Q: A tryptophan sits in the site on this target, a YncE family protein from Bacillus. What does a 76-residue helical minibinder need to fit around it?

The target: MAKMINKPIDIGFSPDSQFAYILNISTDSMEISTLNLLTQTISNTISLGGFGFSSIAIDSIGQYAYIVNTIAWSIIQVDLNIGNIVAEHPISSDYPNIVQISLLDGFAYVTGEFPGSGTTLIVIDLSTFHEVGTILTGTYYNSFLSLSPIELL

The starting design: SRRERYDAFLEALADTLGASQEPDDVIAARERFVAENPEVTPDETEGYGRVVDAIVLAREAGVRVDLSEIVEARKR

The predicted pose of the binder on its target:
Amino acid sequence: MAKMINKPIDIGFSPDSQFAYILNISTDSMEISTLNLLTQTISNTISLGGFGFSSIAIDSIGQYAYIVNTIAWSIIQVDLNIGNIVAEHPISSDYPNIVQISLLDGFAYVTGEFPGSGTTLIVIDLSTFHEVGTILTGTYYNSFLSLSPIELL
Amino acid sequence: SRRERYDAFLEALADTLGASQEPDDVIAARERFVAENPEVTPDETEGYGRVVDAIVLAREAGVRVDLSEIVEARKR
């Protein structure tokens, strides 16, 4: 039997660099583990109560985490101060094939895959959870290039 | 549609997981679904594989996988 330890999937950092938020698989469910970077200890754990969560991003204030579920094709909002999921919305793209989520200025940028186009960037307005656009790219790794809102709009 | 095929795939996986949590059975379920549904495209097949990989990863960590909640949520 493998020893059950957190199996990390992704990591995000608080804006003040004092905490890391580790999306991981544990024996009971997927969870966010909060690592205090100064003390190098786990200070909190938030159970997400599900499966398929694949990428995490932390907002610019450090209050919310946004996590995409590549199996459900959804995005959830977790209040890091309260320690629970406070919103969940579907992603309407037909096959997001989630690689990564990033945040900028009230928008979430989710990489996905569409038939015949390789890689796409799905843009979600975080104040409404409406998809405001999809940006088609020529390569499936464009999520590492630039997230300038001017270039993506 | 791609969405309808994906939902059918998740249903098949949920049924498999209800009967067996063994990684090999989940892998076989994807192979069977693709063989039985020739309209599935290569991109879809790759995506189905990523779902199976996520399940296998969870099972290797000792986590029981249940897709029922996801299947129900997607019907809404």

A: The structures and outcomes here are all predictions, with no measured affinities behind them. Each variant mutates the binder that is the running best and is compared with it.

Q: What happens with Val51 to Phe?

A: Val51, in helix 3, rests against the target's Ile71. The mutation is strongly disfavored by the calculation, and no reliable pose emerges. The ring is probably too large for that space.

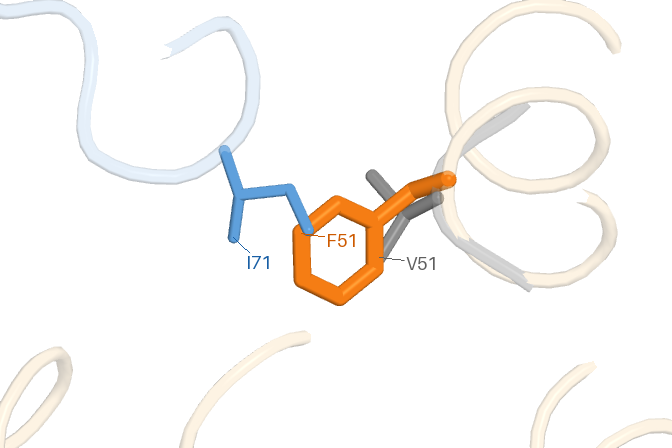
Val51 to Phe near Ile71, with the old side chain gray, the new one orange and target residues blue. Only one of the repeated predictions is pictured each time, with dashes for its possible hydrogen bonds; some don't hold up in repeat predictions, and the text doesn't count them.

Q: And Glu44 to Lys with Glu69 to Asp?

A: Glu44 in helix 3 makes a backbone hydrogen bond to target Tyr95, while Glu69 in helix 4 grazes target Gly49. This is a far poorer predicted binder. It has no dependable placement, so contacts cannot show which mutation is responsible.

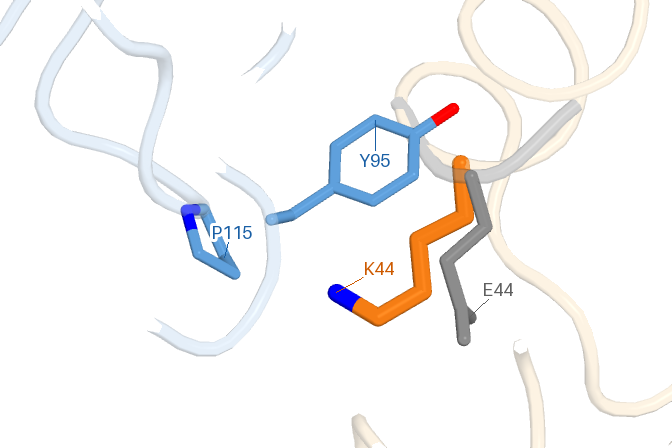
Glu44 to Lys beside target Tyr95 and Pro115.

Q: What about Gly47 to Ile with Ile70 to Val?

A: Gly47 in helix 3 hydrogen-bonds through its backbone to target Tyr95, and Ile70 in helix 4 lies against target Ile71 and Ala72. The calculation favors the pair, which becomes the running best. Ile47 reaches target Pro96, Phe114 and Pro115, and Val70 adds target Phe51. The extra nonpolar contact may outweigh lost hydrogen bonds to Tyr95 and Asn97 of the target, though neither mutation can be credited alone.

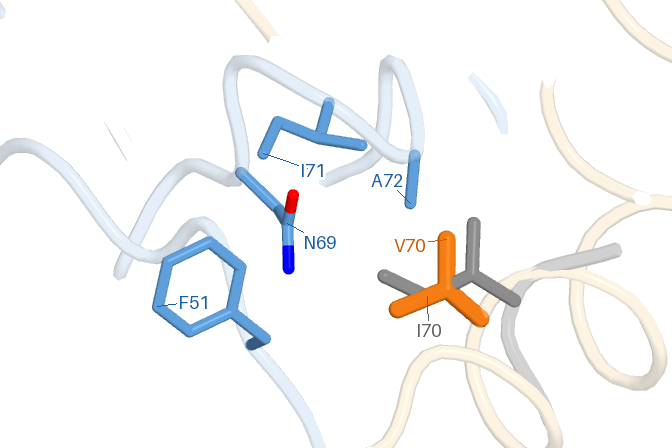
Ile70 to Val among target Phe51, Ile71 and Ala72.

Q: From there, Val65 to Lys with Val70 back to Ile?

A: Both valines touch target Phe51, Val65 from a loop, and Val70 also meets Ile71 and Ala72. The variant is much less likely to bind, by the model, and finds no convincing pose. A charge against the phenylalanine ring is a plausible cause.

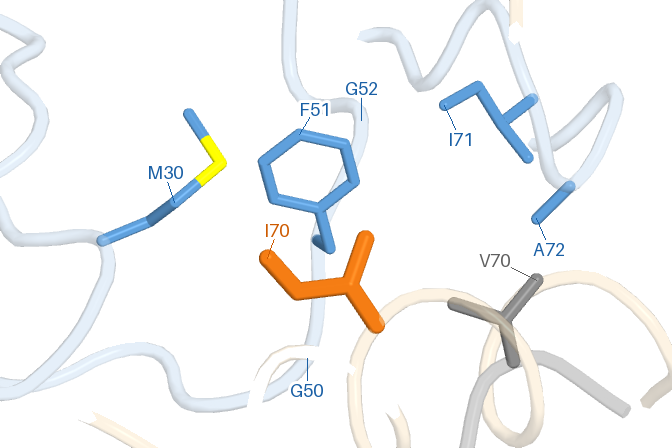
Val70 to Ile near target Met30, Phe51, Ile71 and Ala72.

Q: Leu10 to Phe with Gly62 to Lys?

A: Leu10 in helix 1 contacts target Ile71, and Gly62, in the loop, has no consistent partner. The calculation strongly disfavors this, leaving the pose uncertain. Crowding at Ile71 or losing the loop's flexible glycine could be responsible.

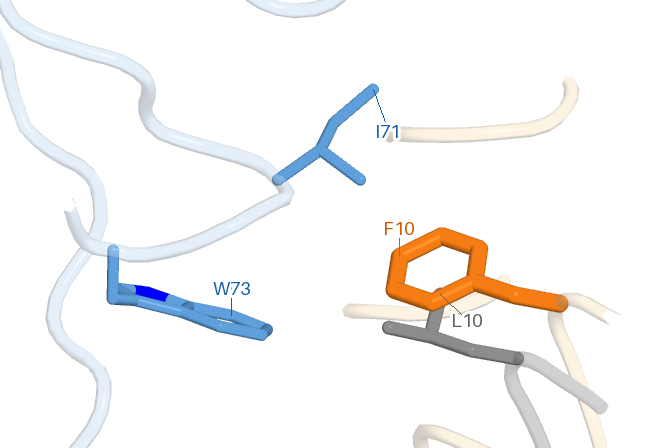
Leu10 to Phe beside target Ile71 and Trp73.

Q: How does Arg3 to Gln with Ala54 to His fare?

A: Arg3 in helix 1 hydrogen-bonds to the target backbone at Ser92 and Ser93 and forms a salt bridge with Asp94. Ala54 in helix 3 touches target Phe51. Predicted binding is about the same, so the running best stays. Gln3 only brushes target Trp73 and Asp94, while His54 meets Phe51, Thr70 and Ile71, so a loss and a gain may cancel.

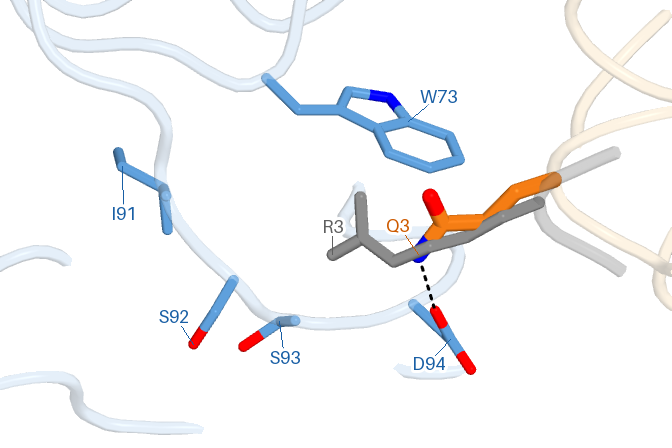
Arg3 to Gln near target Trp73, Ser92, Ser93 and Asp94.

Q: What about Val51 to Gly?

A: This removes the side chain resting on target Ile71, and gives a poorer predicted binder. Glycine hardly reaches Ile71 and also tends to weaken helices. Taken with the phenylalanine result, this suggests a space sized for something like valine.

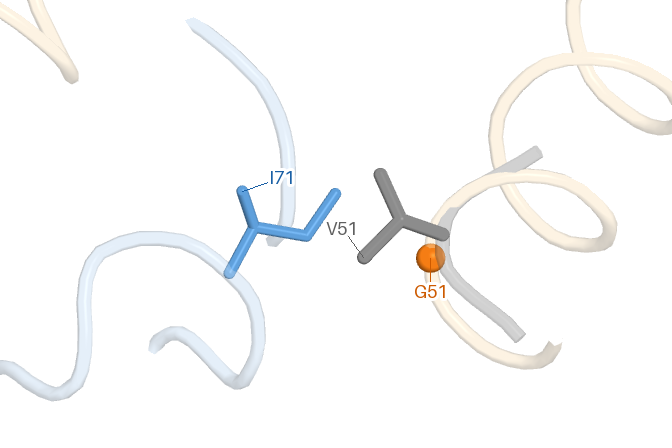
Val51 to Gly beside target Ile71.

Q: And Ile55 to Gln?

A: Ile55 in helix 3 sits against target Phe51. By the model, the variant is far less likely to bind. Gln55 scarcely meets the ring, binder Val70 loses it too, and binder Arg76 loses a salt bridge to target Glu88. Phe51 appears to need a nonpolar partner here.

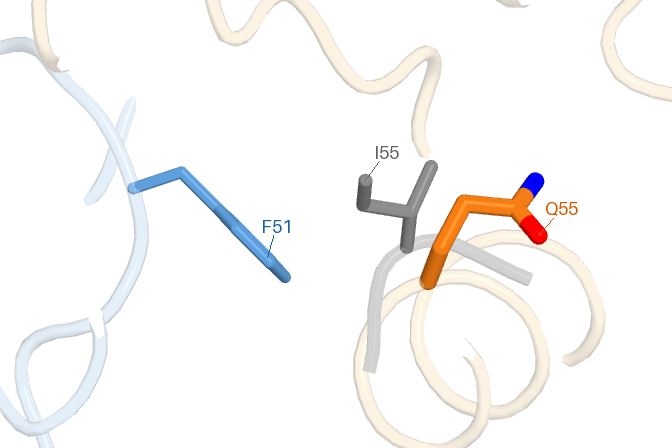
Ile55 to Gln beside target Phe51.

Q: Arg64 to Tyr with Val70 to Ile?

A: Arg64, in the loop, grazes target Thr27, and Val70 touches target Phe51, Ile71 and Ala72. The pair is disfavored by the calculation. Tyr64 still only grazes Thr27, while Ile70 keeps Ile71 and Ala72. Binder positions 67 and 70 both lose Phe51, which may explain the decline.

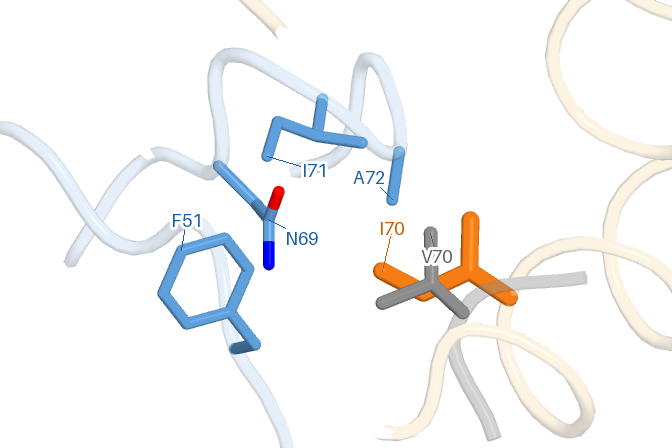
Val70 to Ile among target Phe51, Asn69, Ile71 and Ala72.

Q: What does Leu67 to Tyr do?

A: Leu67 in helix 4 leans on target Phe51. The result is a much poorer predicted binder with no trustworthy pose. Tyrosine may be too bulky or too polar for this spot.

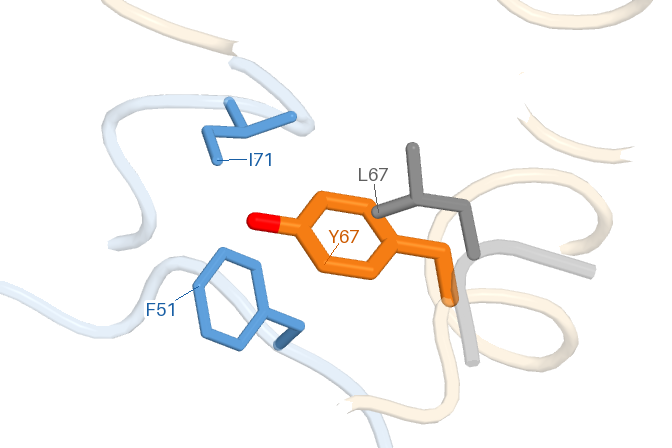
Leu67 to Tyr near target Phe51 and Ile71.

Q: And Glu46 to Lys with Leu67 to Glu?

A: Glu46 in helix 3 touches target Pro115, and Leu67 meets Phe51 as before. The calculation heavily disfavors the variant and cannot place it reliably. Burying a carboxylate against Phe51 would probably be costly, though the lysine may contribute.

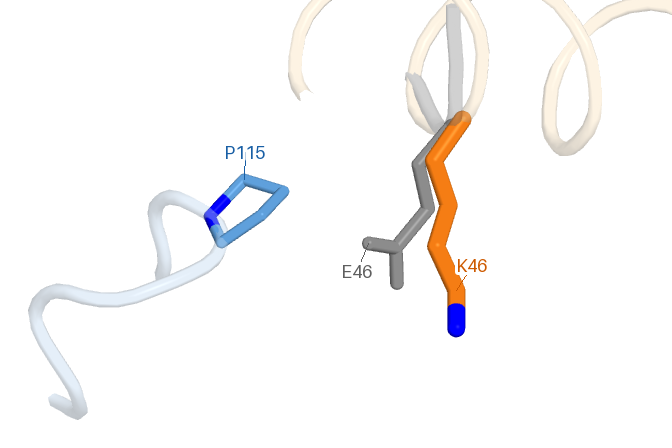
Glu46 to Lys beside target Pro115.

Q: What about Val63 to Met?

A: From the loop, Val63 touches target Asn6, Ile25 and Ser26. The variant is more likely to bind, by the model, and becomes the running best. Met63 keeps Ile25 and reaches target Ser29, Met30 and Phe51, while binder Ala58 gains Ile25. The longer, flexible side chain seems to fill a largely nonpolar space beyond valine's reach.

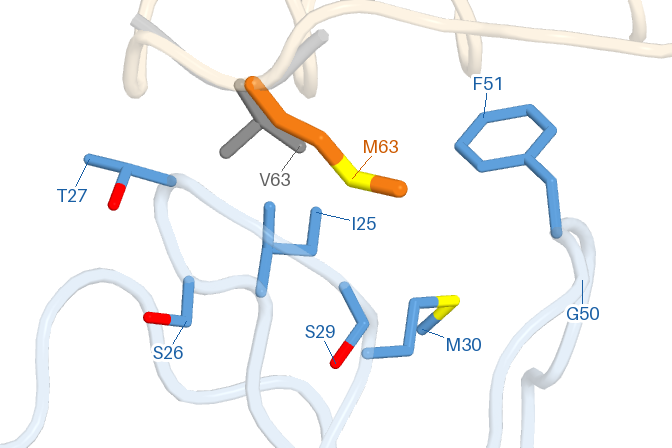
Val63 to Met among target Ile25, Ser29, Met30 and Phe51.

Q: Then Glu44 to Arg with Leu67 to Met?

A: Glu44 now just brushes target Phe114, and Leu67 rests on Phe51. This is a poorer predicted binder. Arg44 settles against Phe114 and Met67 keeps Phe51, but binder Arg2, Arg3 and Met63 lose target Phe114, Trp73 and Met30, respectively. Those scattered losses may reflect a shift in the whole fit.

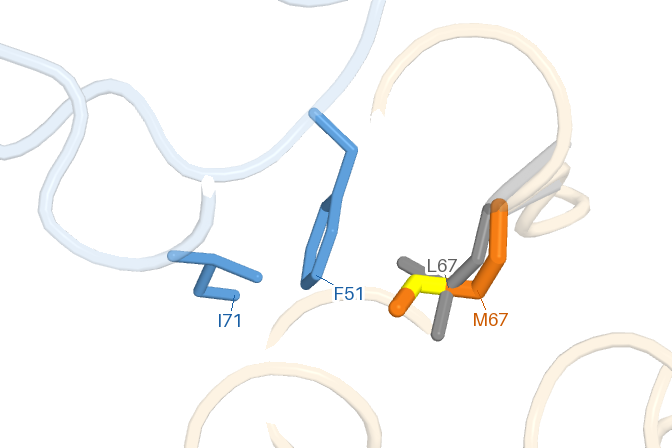
Leu67 to Met near target Phe51 and Ile71.

Q: Arg3 to Ile with Ala58 to Leu?

A: Arg3 lies against target Trp73 and hydrogen-bonds to the Ser93 backbone. Ala58 in helix 3 touches target Ile25 and Phe51. The pair is strongly disfavored by the calculation, with no clear pose. Leucine may overfill alanine's space, but the loss of arginine could also matter.

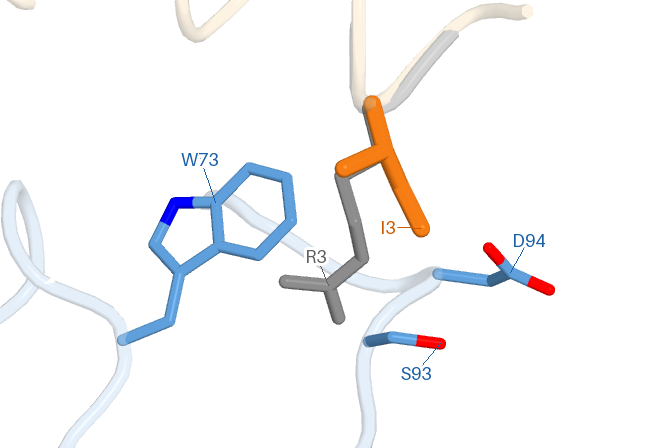
Arg3 to Ile near target Trp73, Ser93 and Asp94.

Q: How about Arg3 to Asn with Glu46 to Arg?

A: Arg3 starts with those same contacts, and Glu46 touches target Pro115. The variant is about as likely to bind, by the model, and is not kept. Asn3 makes only glancing contact, while salt bridges join binder Arg46 to target Glu113 and binder Arg2 to target Asp94, perhaps compensating.

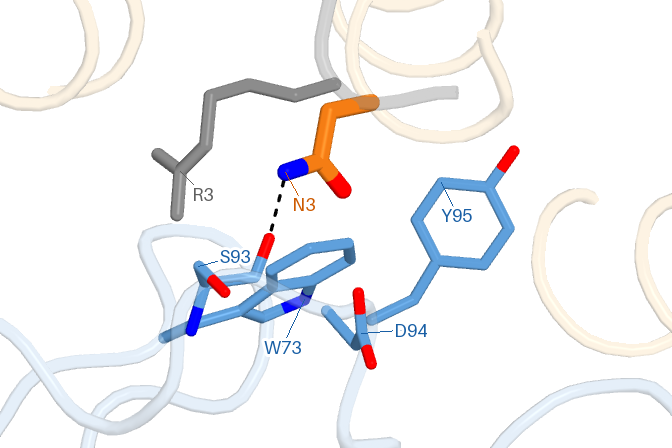
Arg3 to Asn near target Trp73, Ser93, Asp94 and Tyr95.

Q: And Glu46 to His with Val70 to Ile?

A: Glu46 lies on target Pro115, and Val70 on target Phe51, Ile71 and Ala72. This is a better predicted binder and the new running best. His46 hydrogen-bonds to target Glu113, while Ile70 gives up Phe51. Binder Arg2 gains target Asp94 and Tyr95, and Glu44 gains Tyr95, as contacts with Phe114 and Pro115 fall away. Removing a negative charge near Glu113 plausibly helps, though the histidine is not tested alone.

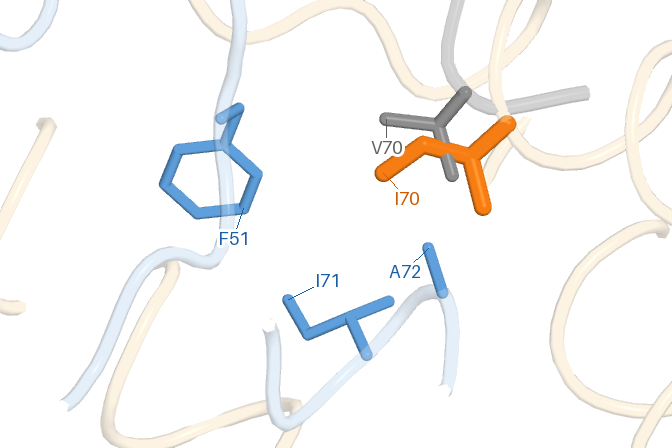
Val70 to Ile beside target Phe51, Ile71 and Ala72.

Q: What of Tyr6 to Lys with His46 to Ser?

A: Tyr6 in helix 1 nestles against target Trp73 and Tyr95, hydrogen-bonding to Trp73 and the Ile71 backbone. His46 bonds to Glu113. By the model, binding is far less likely. Lys6 still touches Trp73 and bonds to the target's Thr70 backbone, but misses Tyr95, and Ser46 has no lasting contact. Losing the aromatic ring probably matters, alongside the lost bond to Glu113.

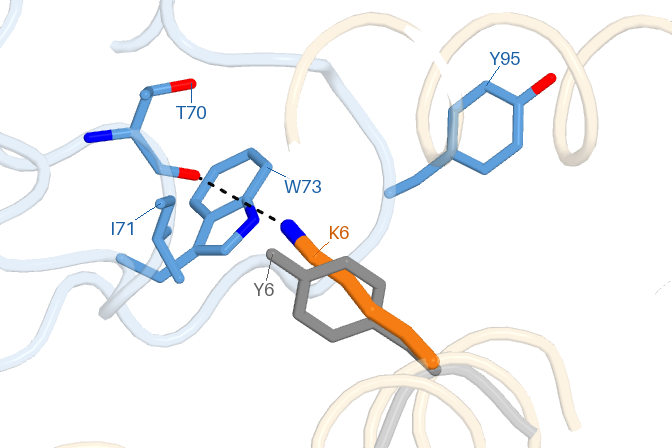
Tyr6 to Lys among target Thr70, Ile71, Trp73 and Tyr95.

Q: And Arg50 to His with Ala58 to Ile?

A: Arg50 in helix 3 hydrogen-bonds to target Thr70 and Asn97 and touches Val99, while Ala58 meets target Ile25 and Phe51. The calculation strongly disfavors the pair. His50 touches Asn97 without those bonds, Ile58 keeps only Phe51, and binder Ile55 loses that ring. Histidine may be too short, and isoleucine may wedge the helix away.

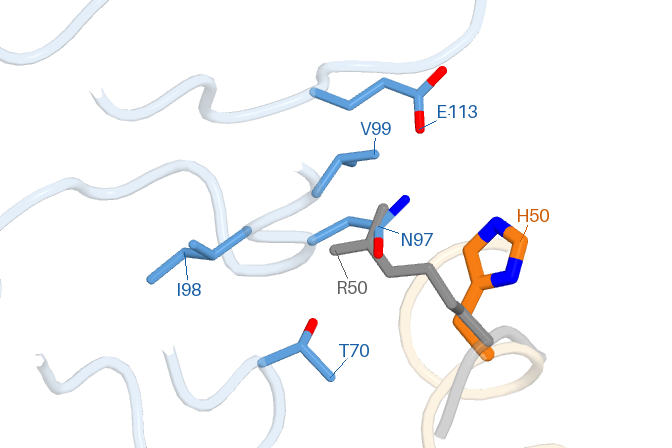
Arg50 to His near target Thr70, Asn97 and Val99.

Q: Which design comes out best overall?

A: The one carrying Glu46 to His, Gly47 to Ile and Val63 to Met, with position 70 back at isoleucine. It is a far better predicted binder than the start, with a confidently modelled interface.

Its sequence: SRRERYDAFLEALADTLGASQEPDDVIAARERFVAENPEVTPDETHIYGRVVDAIVLAREAGMRVDLSEIVEARKR

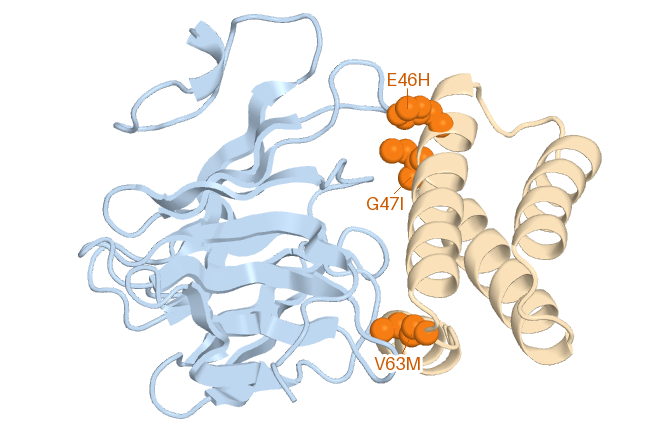
The final complex, with the target pale blue, the binder pale orange and side chains that differ from the start as orange spheres.

Q: So what does this target want from a binder?

A: The predictions favor closely fitted nonpolar side chains around the target's Phe51, Ile71 and Ile25. Single mutations give the clearest evidence: valine at binder position 51, isoleucine at 55, methionine at 63 and leucine at 67. Paired mutations suggest, less firmly, keeping Leu10, Val65 and a small Ala58. Ile47 arrives in a favored pair, and both valine and isoleucine appear at 70 in favored designs.

Around that core, also on paired evidence, the predictions favor binder Tyr6 against target Trp73 and Tyr95, Arg50 reaching target Thr70 and Asn97, and a hydrogen-bond donor at 46 for target Glu113. Binder Arg3 seems replaceable when other contacts compensate. They argue against large rings at 10, 51 or 67, extra bulk at 58, an empty space at 51, and polar or charged replacements at 55, 65 and 67, where the binder covers the target's Phe51.